# Reshaping a nanobody against a bacterial C_GCAxxG_C_C family protein

The target was a bacterial C_GCAxxG_C_C family protein, or possibly one domain of it: MDAKKAVKRHLMRGSCCSEALIRFGLELLQEDEDERLTSAASALCNGMFSGGVCGGLTGGCLLLGMVDRSAAPELCQEFCEWFEVTFASQYASIHCRDILGEDPWNKIERCQPMIMEIADKCQELLVEHGLIEEVEG

The starting nanobody, numbered sequentially along its chain, was: QVQLQESGGGLVQAGGSLRLSCKASGITEPLAIMTWYRQAPGKERELVALIPSDGSTLTVDSVKGRFTISRDNVQNTVYLEMNNLKPEDTAVYYCNAQDKNGYADYWGQGTQVTVSS

Every structure and binding outcome described here was computed, and none was measured.

## CDR2 and its neighbouring loops

When P52F+L58F was introduced into the starting nanobody, predicted binding weakened. In CDR2, F52 still lay against target P104 and W105, but F58 lost leucine's contact with W105, and binder L50 came away from target W105 and I108. Two added rings may have been too bulky for this patch. The starting design remained the parent sequence, the best design so far and the basis for the next mutant.

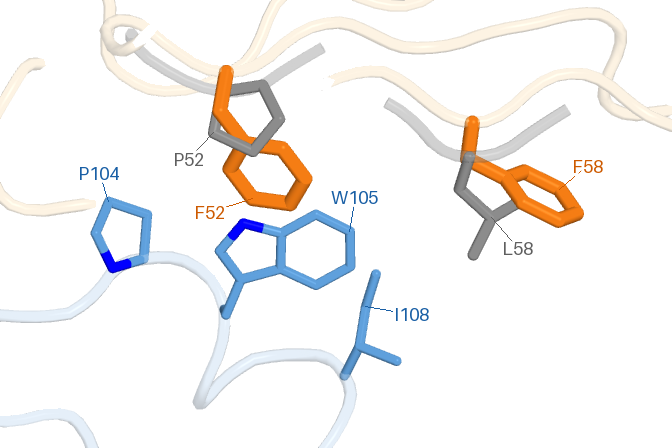
P52F+L58F near target P104, W105 and I108, with old side chains gray, new ones orange and target residues blue. In every panel, a dashed line is a polar contact in that particular model; the text goes by what most predictions agree on, which may be fewer bonds.

Predicted affinity after T57Y+L58V+Y103N fell sharply, and the mutant could not be placed reliably on the target. Binder T57 had grazed target W105 and L58 had rested on it. In CDR3, Y103 had touched target F49, S50, G51, C96, R97 and L100, a surface that asparagine is probably too small to cover.

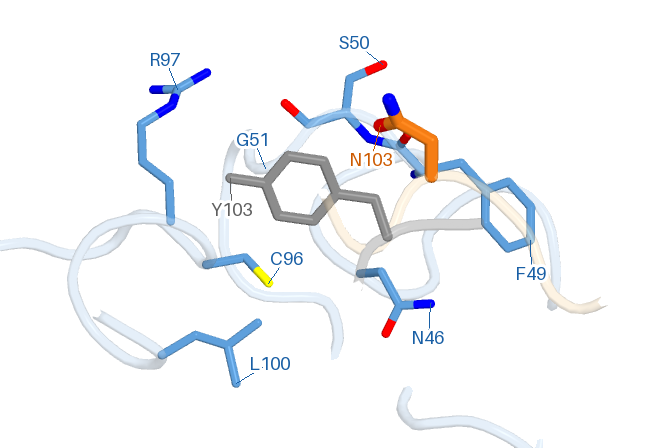
Y103N, laid onto the earlier pose, among target N46, F49, S50, G51, C96, R97 and L100.

A32S+K100H, compared with the parent sequence, was predicted to enhance affinity. The contacts did not explain why: binder residue 32 only brushed target P104 before and after, and neither side chain at binder position 100 made a steady contact. Both substitutions were carried forward.

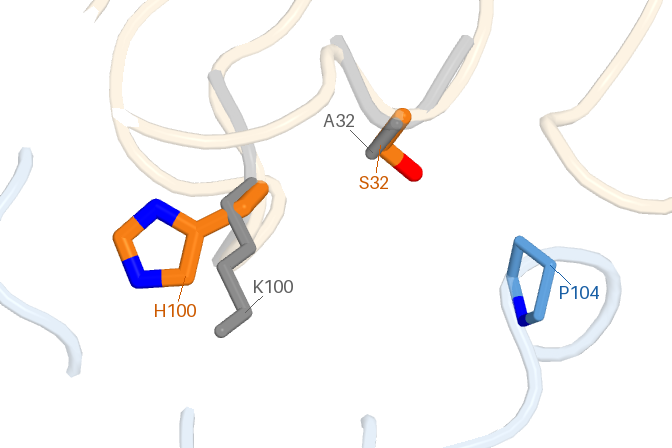
A32S+K100H shown with target P104.

The S32I+P52I+S56M mutant showed much poorer modelled binding and had no dependable pose. Binder S32 had skimmed target P104, P52 had covered P104 and W105, and S56 had hydrogen-bonded to W105. Methionine lacks serine's hydroxyl and all three replacements were larger, so lost bonding or crowding could have contributed.

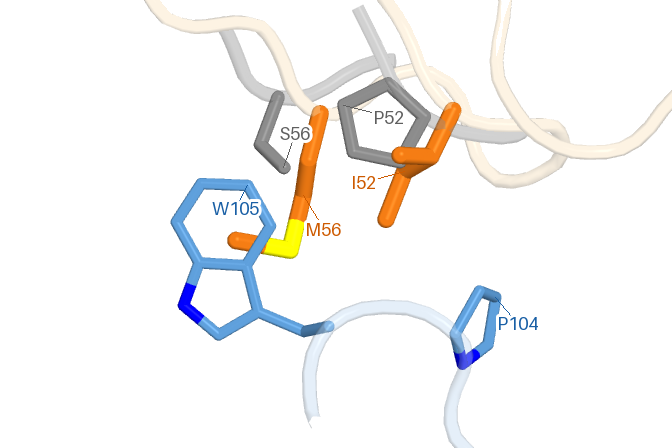
P52I+S56M beside target P104 and W105.

## CDR3 near target K107

When Q98E+G102L entered the parent sequence, predicted binding improved. Binder Q98 had by then only grazed target K107, whereas negatively charged E98 formed a salt bridge with it. Binder L102 gave up glycine's backbone hydrogen bond to that lysine and lightly touched target F49. Elsewhere, binder H100 settled against target L100 and P104, and binder D54 gained a hydrogen bond to target W105. The charge pair was a plausible cause, though it was not tested alone. This mutant became the parent sequence.

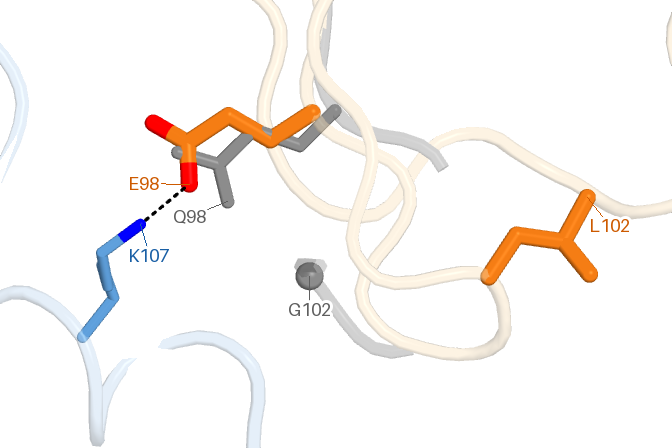
Q98E+G102L near target K107, with the old binder laid onto the new pose.

## Around target P104 and W105

Computed affinity after P52V+A104Y+D105V was greatly reduced. Binder V52 kept proline's partners, and the two CDR3 positions stayed marginal. Although some neighbouring contacts were gained, binder I33 shifted from target P104 to K107, and binder D54 and S56 lost their hydrogen bonds to target W105. The loops may have been seated less well.

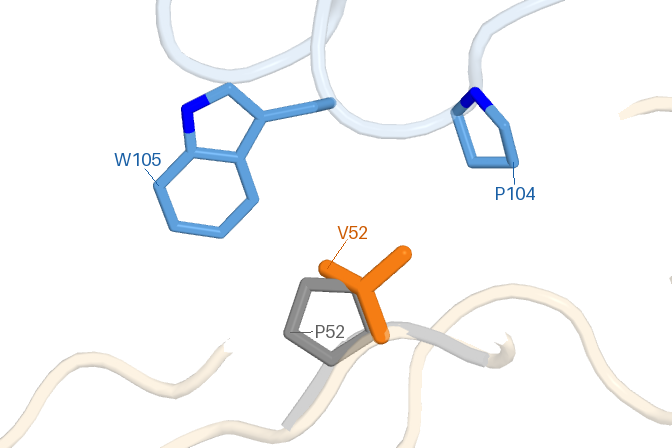
P52V against target P104 and W105.

S32A+D54G+H100K was predicted to reduce affinity relative to the parent sequence. Binder A32 gained contact with target P104, but glycine lost the D54 hydrogen bond to target W105, and the S56 bond went too. Binder K100 kept none of histidine's contacts with target L100, P104 and K107, suggesting that a compact ring suited this spot better than a flexible positive chain.

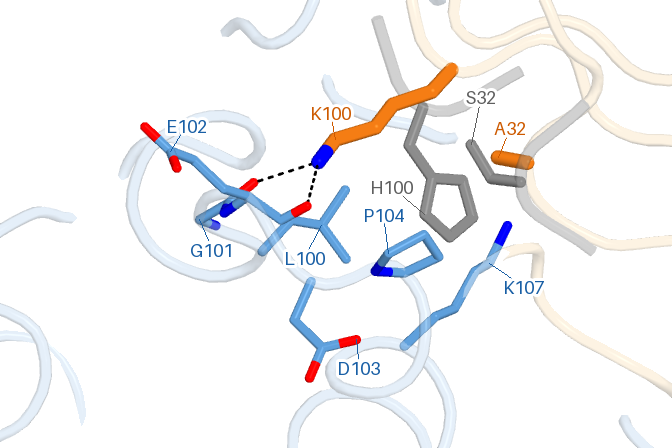
S32A+H100K beside target residues L100 to P104 and K107.

The I33P+P52N+S56T mutant showed far poorer predicted binding. Binder P33 only skimmed target P104, where isoleucine had rested, and N52 kept target W105 but lost P104. T56 still touched that tryptophan, but neither it nor binder D54 hydrogen-bonded there. New contacts from binder H100 to target G101 and E102 apparently could not offset the thinner coverage of this patch.

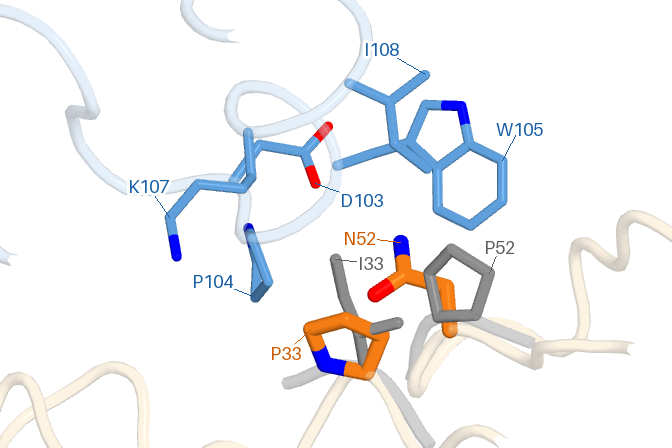
I33P+P52N near target D103, P104, W105, K107 and I108.

When I33L+P52F+H100K was introduced, modelled binding weakened severely. Binder F52 retained proline's partners, but L33 lost target P104 and K100 again lost all of histidine's contacts. Binder L50 also left target I108, and the D54 hydrogen bond disappeared. Uncovering target P104 from two loops at once was a possible cause.

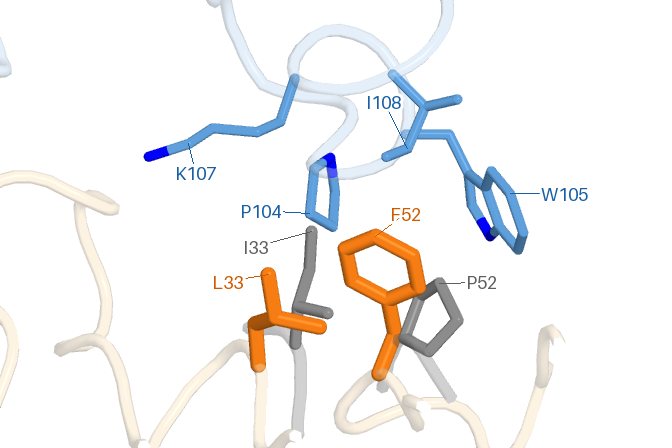
I33L+P52F near target P104, W105, K107 and I108.

Expected affinity after D54A+T57V dropped steeply. Binder D54 had hydrogen-bonded to target W105 and T57 had brushed it, but neither replacement held a contact. Binder S56 also left W105, and P52 left target P104. The two polar side chains may have helped position CDR2 as a whole.

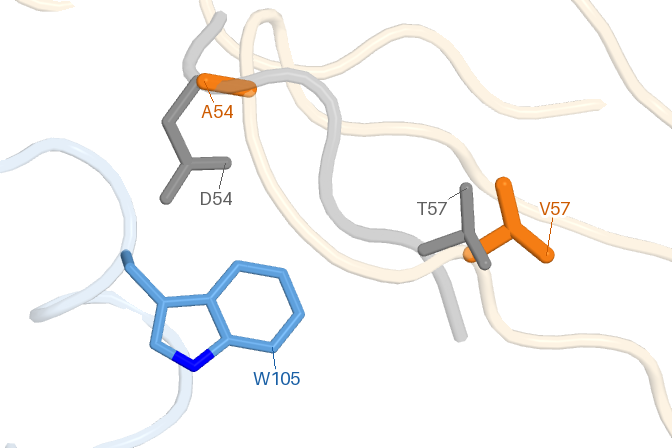
D54A+T57V shown with target W105.

P30V+P52T+A104R, set against the parent sequence, was predicted to enhance affinity. Binder position 30 stayed out of contact, T52 kept target P104 and W105, and R104, like alanine, only grazed target N46 and F49. Binder I33 moved from target P104 to K107, both CDR2 hydrogen bonds to W105 vanished, and binder E44 and D54 approached the like charges of target E33 and D103. These contacts did not explain the gain, but suggested that those hydrogen bonds were dispensable. All three substitutions were carried forward.

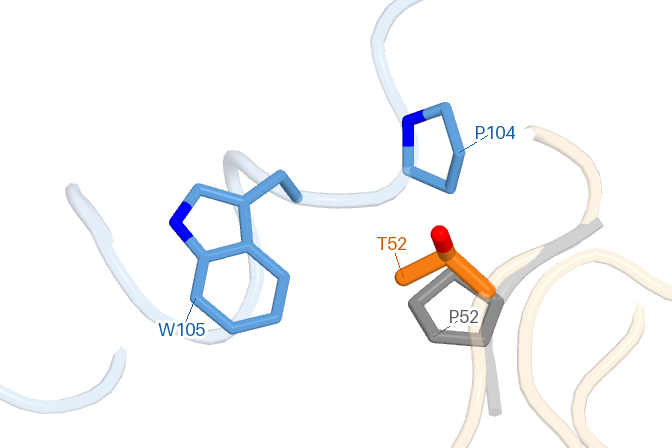
P52T against target P104 and W105.

## CDR3 near target F49 and R97

The T52Q+T57V+Y103I mutant showed much poorer computed binding, with no trustworthy pose. Binder T52 had lain on target P104 and W105, with T57 at the fringe. Isoleucine is hydrophobic but lacks the flat ring of binder Y103, and may have been unable to span the surface around target F49 and R97.

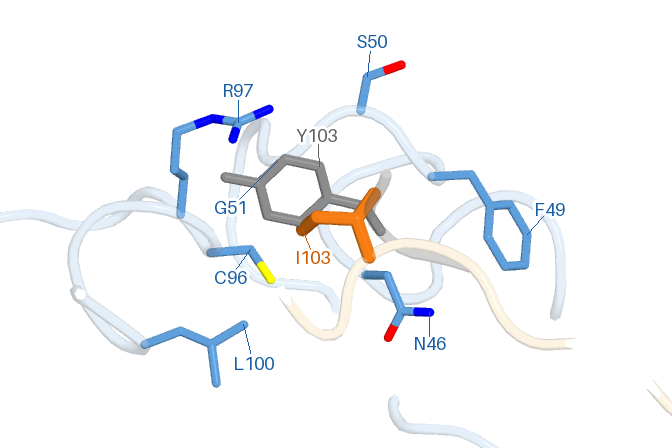
Y103I among target N46, F49, S50, G51, C96, R97 and L100.

When T52F+Y103S was introduced, predicted binding again weakened greatly and the pose was uncertain. Serine removed most of the side chain that had spanned six target residues, a likely cost, although the larger F52 facing target P104 and W105 could have shared the blame.

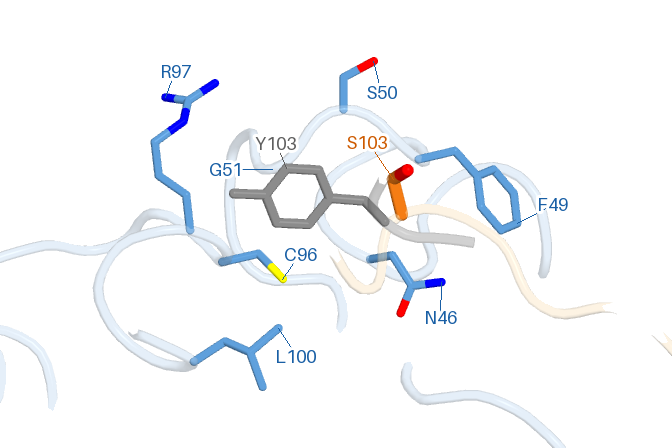
Y103S, laid onto the earlier pose, among target N46, F49, S50, G51, C96, R97 and L100.

Modelled affinity after L102W+Y103W was far lower. Where leucine had only brushed target F49, binder W102 took over tyrosine's backbone hydrogen bond to target N46 and its contacts with F49, S50, G51 and R97. Binder W103 lay instead against target N46, L100, P104 and K107, while binder H100 lost target L100 and P104. Two large rings seemed to have pushed the loop out of register.

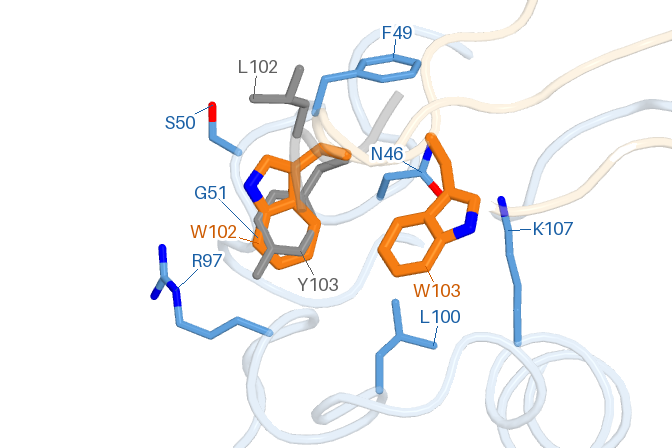
L102W+Y103W among target N46, F49, S50, G51, R97, L100 and K107.

## The target stretch from L100 to I108

T52I+D54S was predicted to leave affinity about the same, and the parent sequence was kept. Binder I52 covered target P104 and W105 as threonine had, and binder S32 moved onto P104. S54 made no steady contact but removed a negative charge near target D103, so that repulsion was perhaps minor, or its relief was offset.

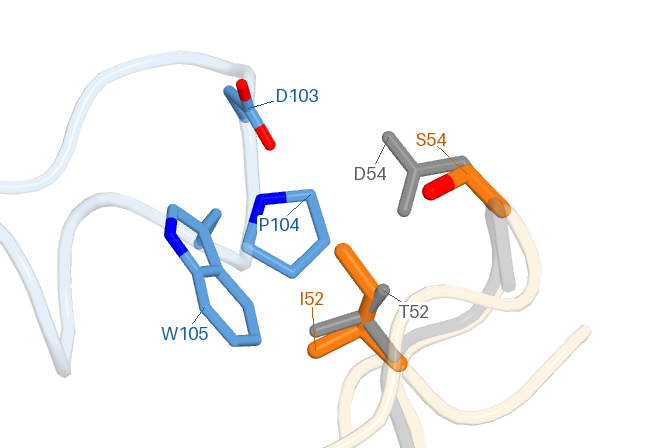
T52I+D54S near target D103, P104 and W105.

The H100K+R104A mutant showed poorer predicted binding. Lysine once more lost histidine's contacts with target L100, P104 and K107, and alanine lost arginine's light touch on target N46 and F49. Binder L102 moved onto target L100 and P104, apparently without compensating, while binder Y103 lost target C96 and framework W107 lost target G14.

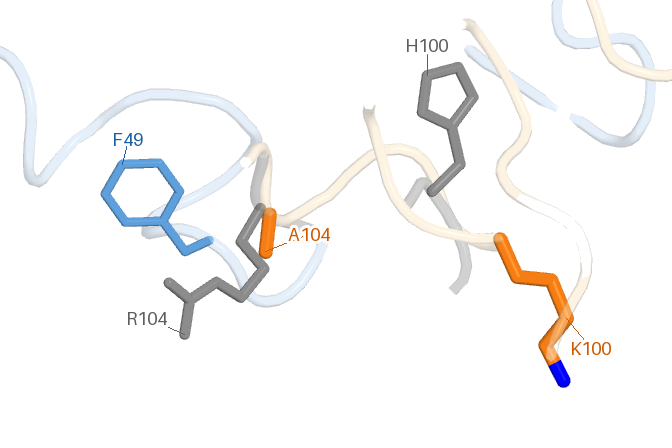
H100K+R104A near target F49, with the old binder laid onto the new pose.

When S32Y+L50I was introduced, computed binding weakened sharply. Binder Y32 sat more firmly on target P104 than serine had, and I50 rested on target I108, where leucine had grazed both I108 and W105. Binder H100 gained a hydrogen bond to the backbone of target G101 but lost P104, perhaps displaced by the tyrosine, and framework W107 left target G14.

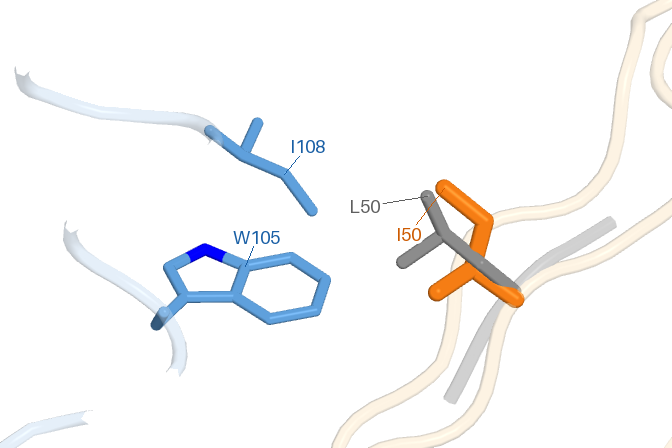
L50I beside target W105 and I108.

## The whole interface

The best design carried P30V+A32S+P52T+Q98E+K100H+G102L+A104R and was predicted to bind far better than the start, with a confidently modelled interface.

Its sequence was: QVQLQESGGGLVQAGGSLRLSCKASGITEVLSIMTWYRQAPGKERELVALITSDGSTLTVDSVKGRFTISRDNVQNTVYLEMNNLKPEDTAVYYCNAEDHNLYRDYWGQGTQVTVSS

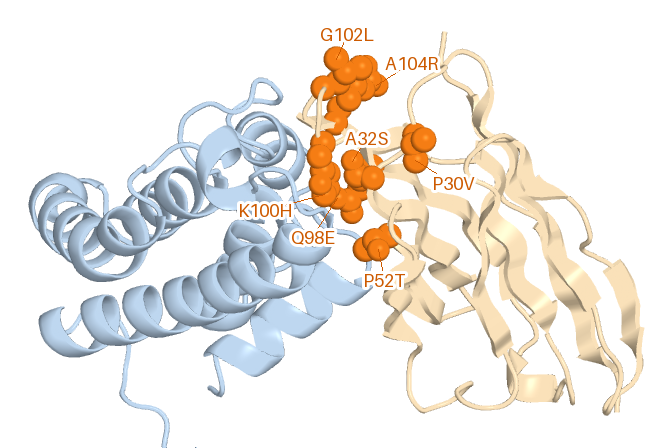
The final complex, with the target pale blue, the binder pale orange and side chains that differ from the start as orange spheres.

Every mutant combined substitutions, so preferences at single positions remain inferences. In CDR3, the predictions favored tyrosine at 103, spread over the target surface around F49 and R97. They also favored a negative charge at 98 facing target K107, and histidine at 100 against target L100, P104 and K107. Framework Y37, E44, R45, L47 and W107, never varied, held target M12 to G14.

Around target P104, W105 and K107, the predictions favored modest side chains on the binder: isoleucine at 33, serine at 32 and 56, and threonine at 52, where isoleucine was tolerated alongside D54S. They disfavored combinations that replaced binder Y103, returned lysine to position 100, or put large aromatic rings at 32, 52, 58 or 102, even when those rings made new contacts.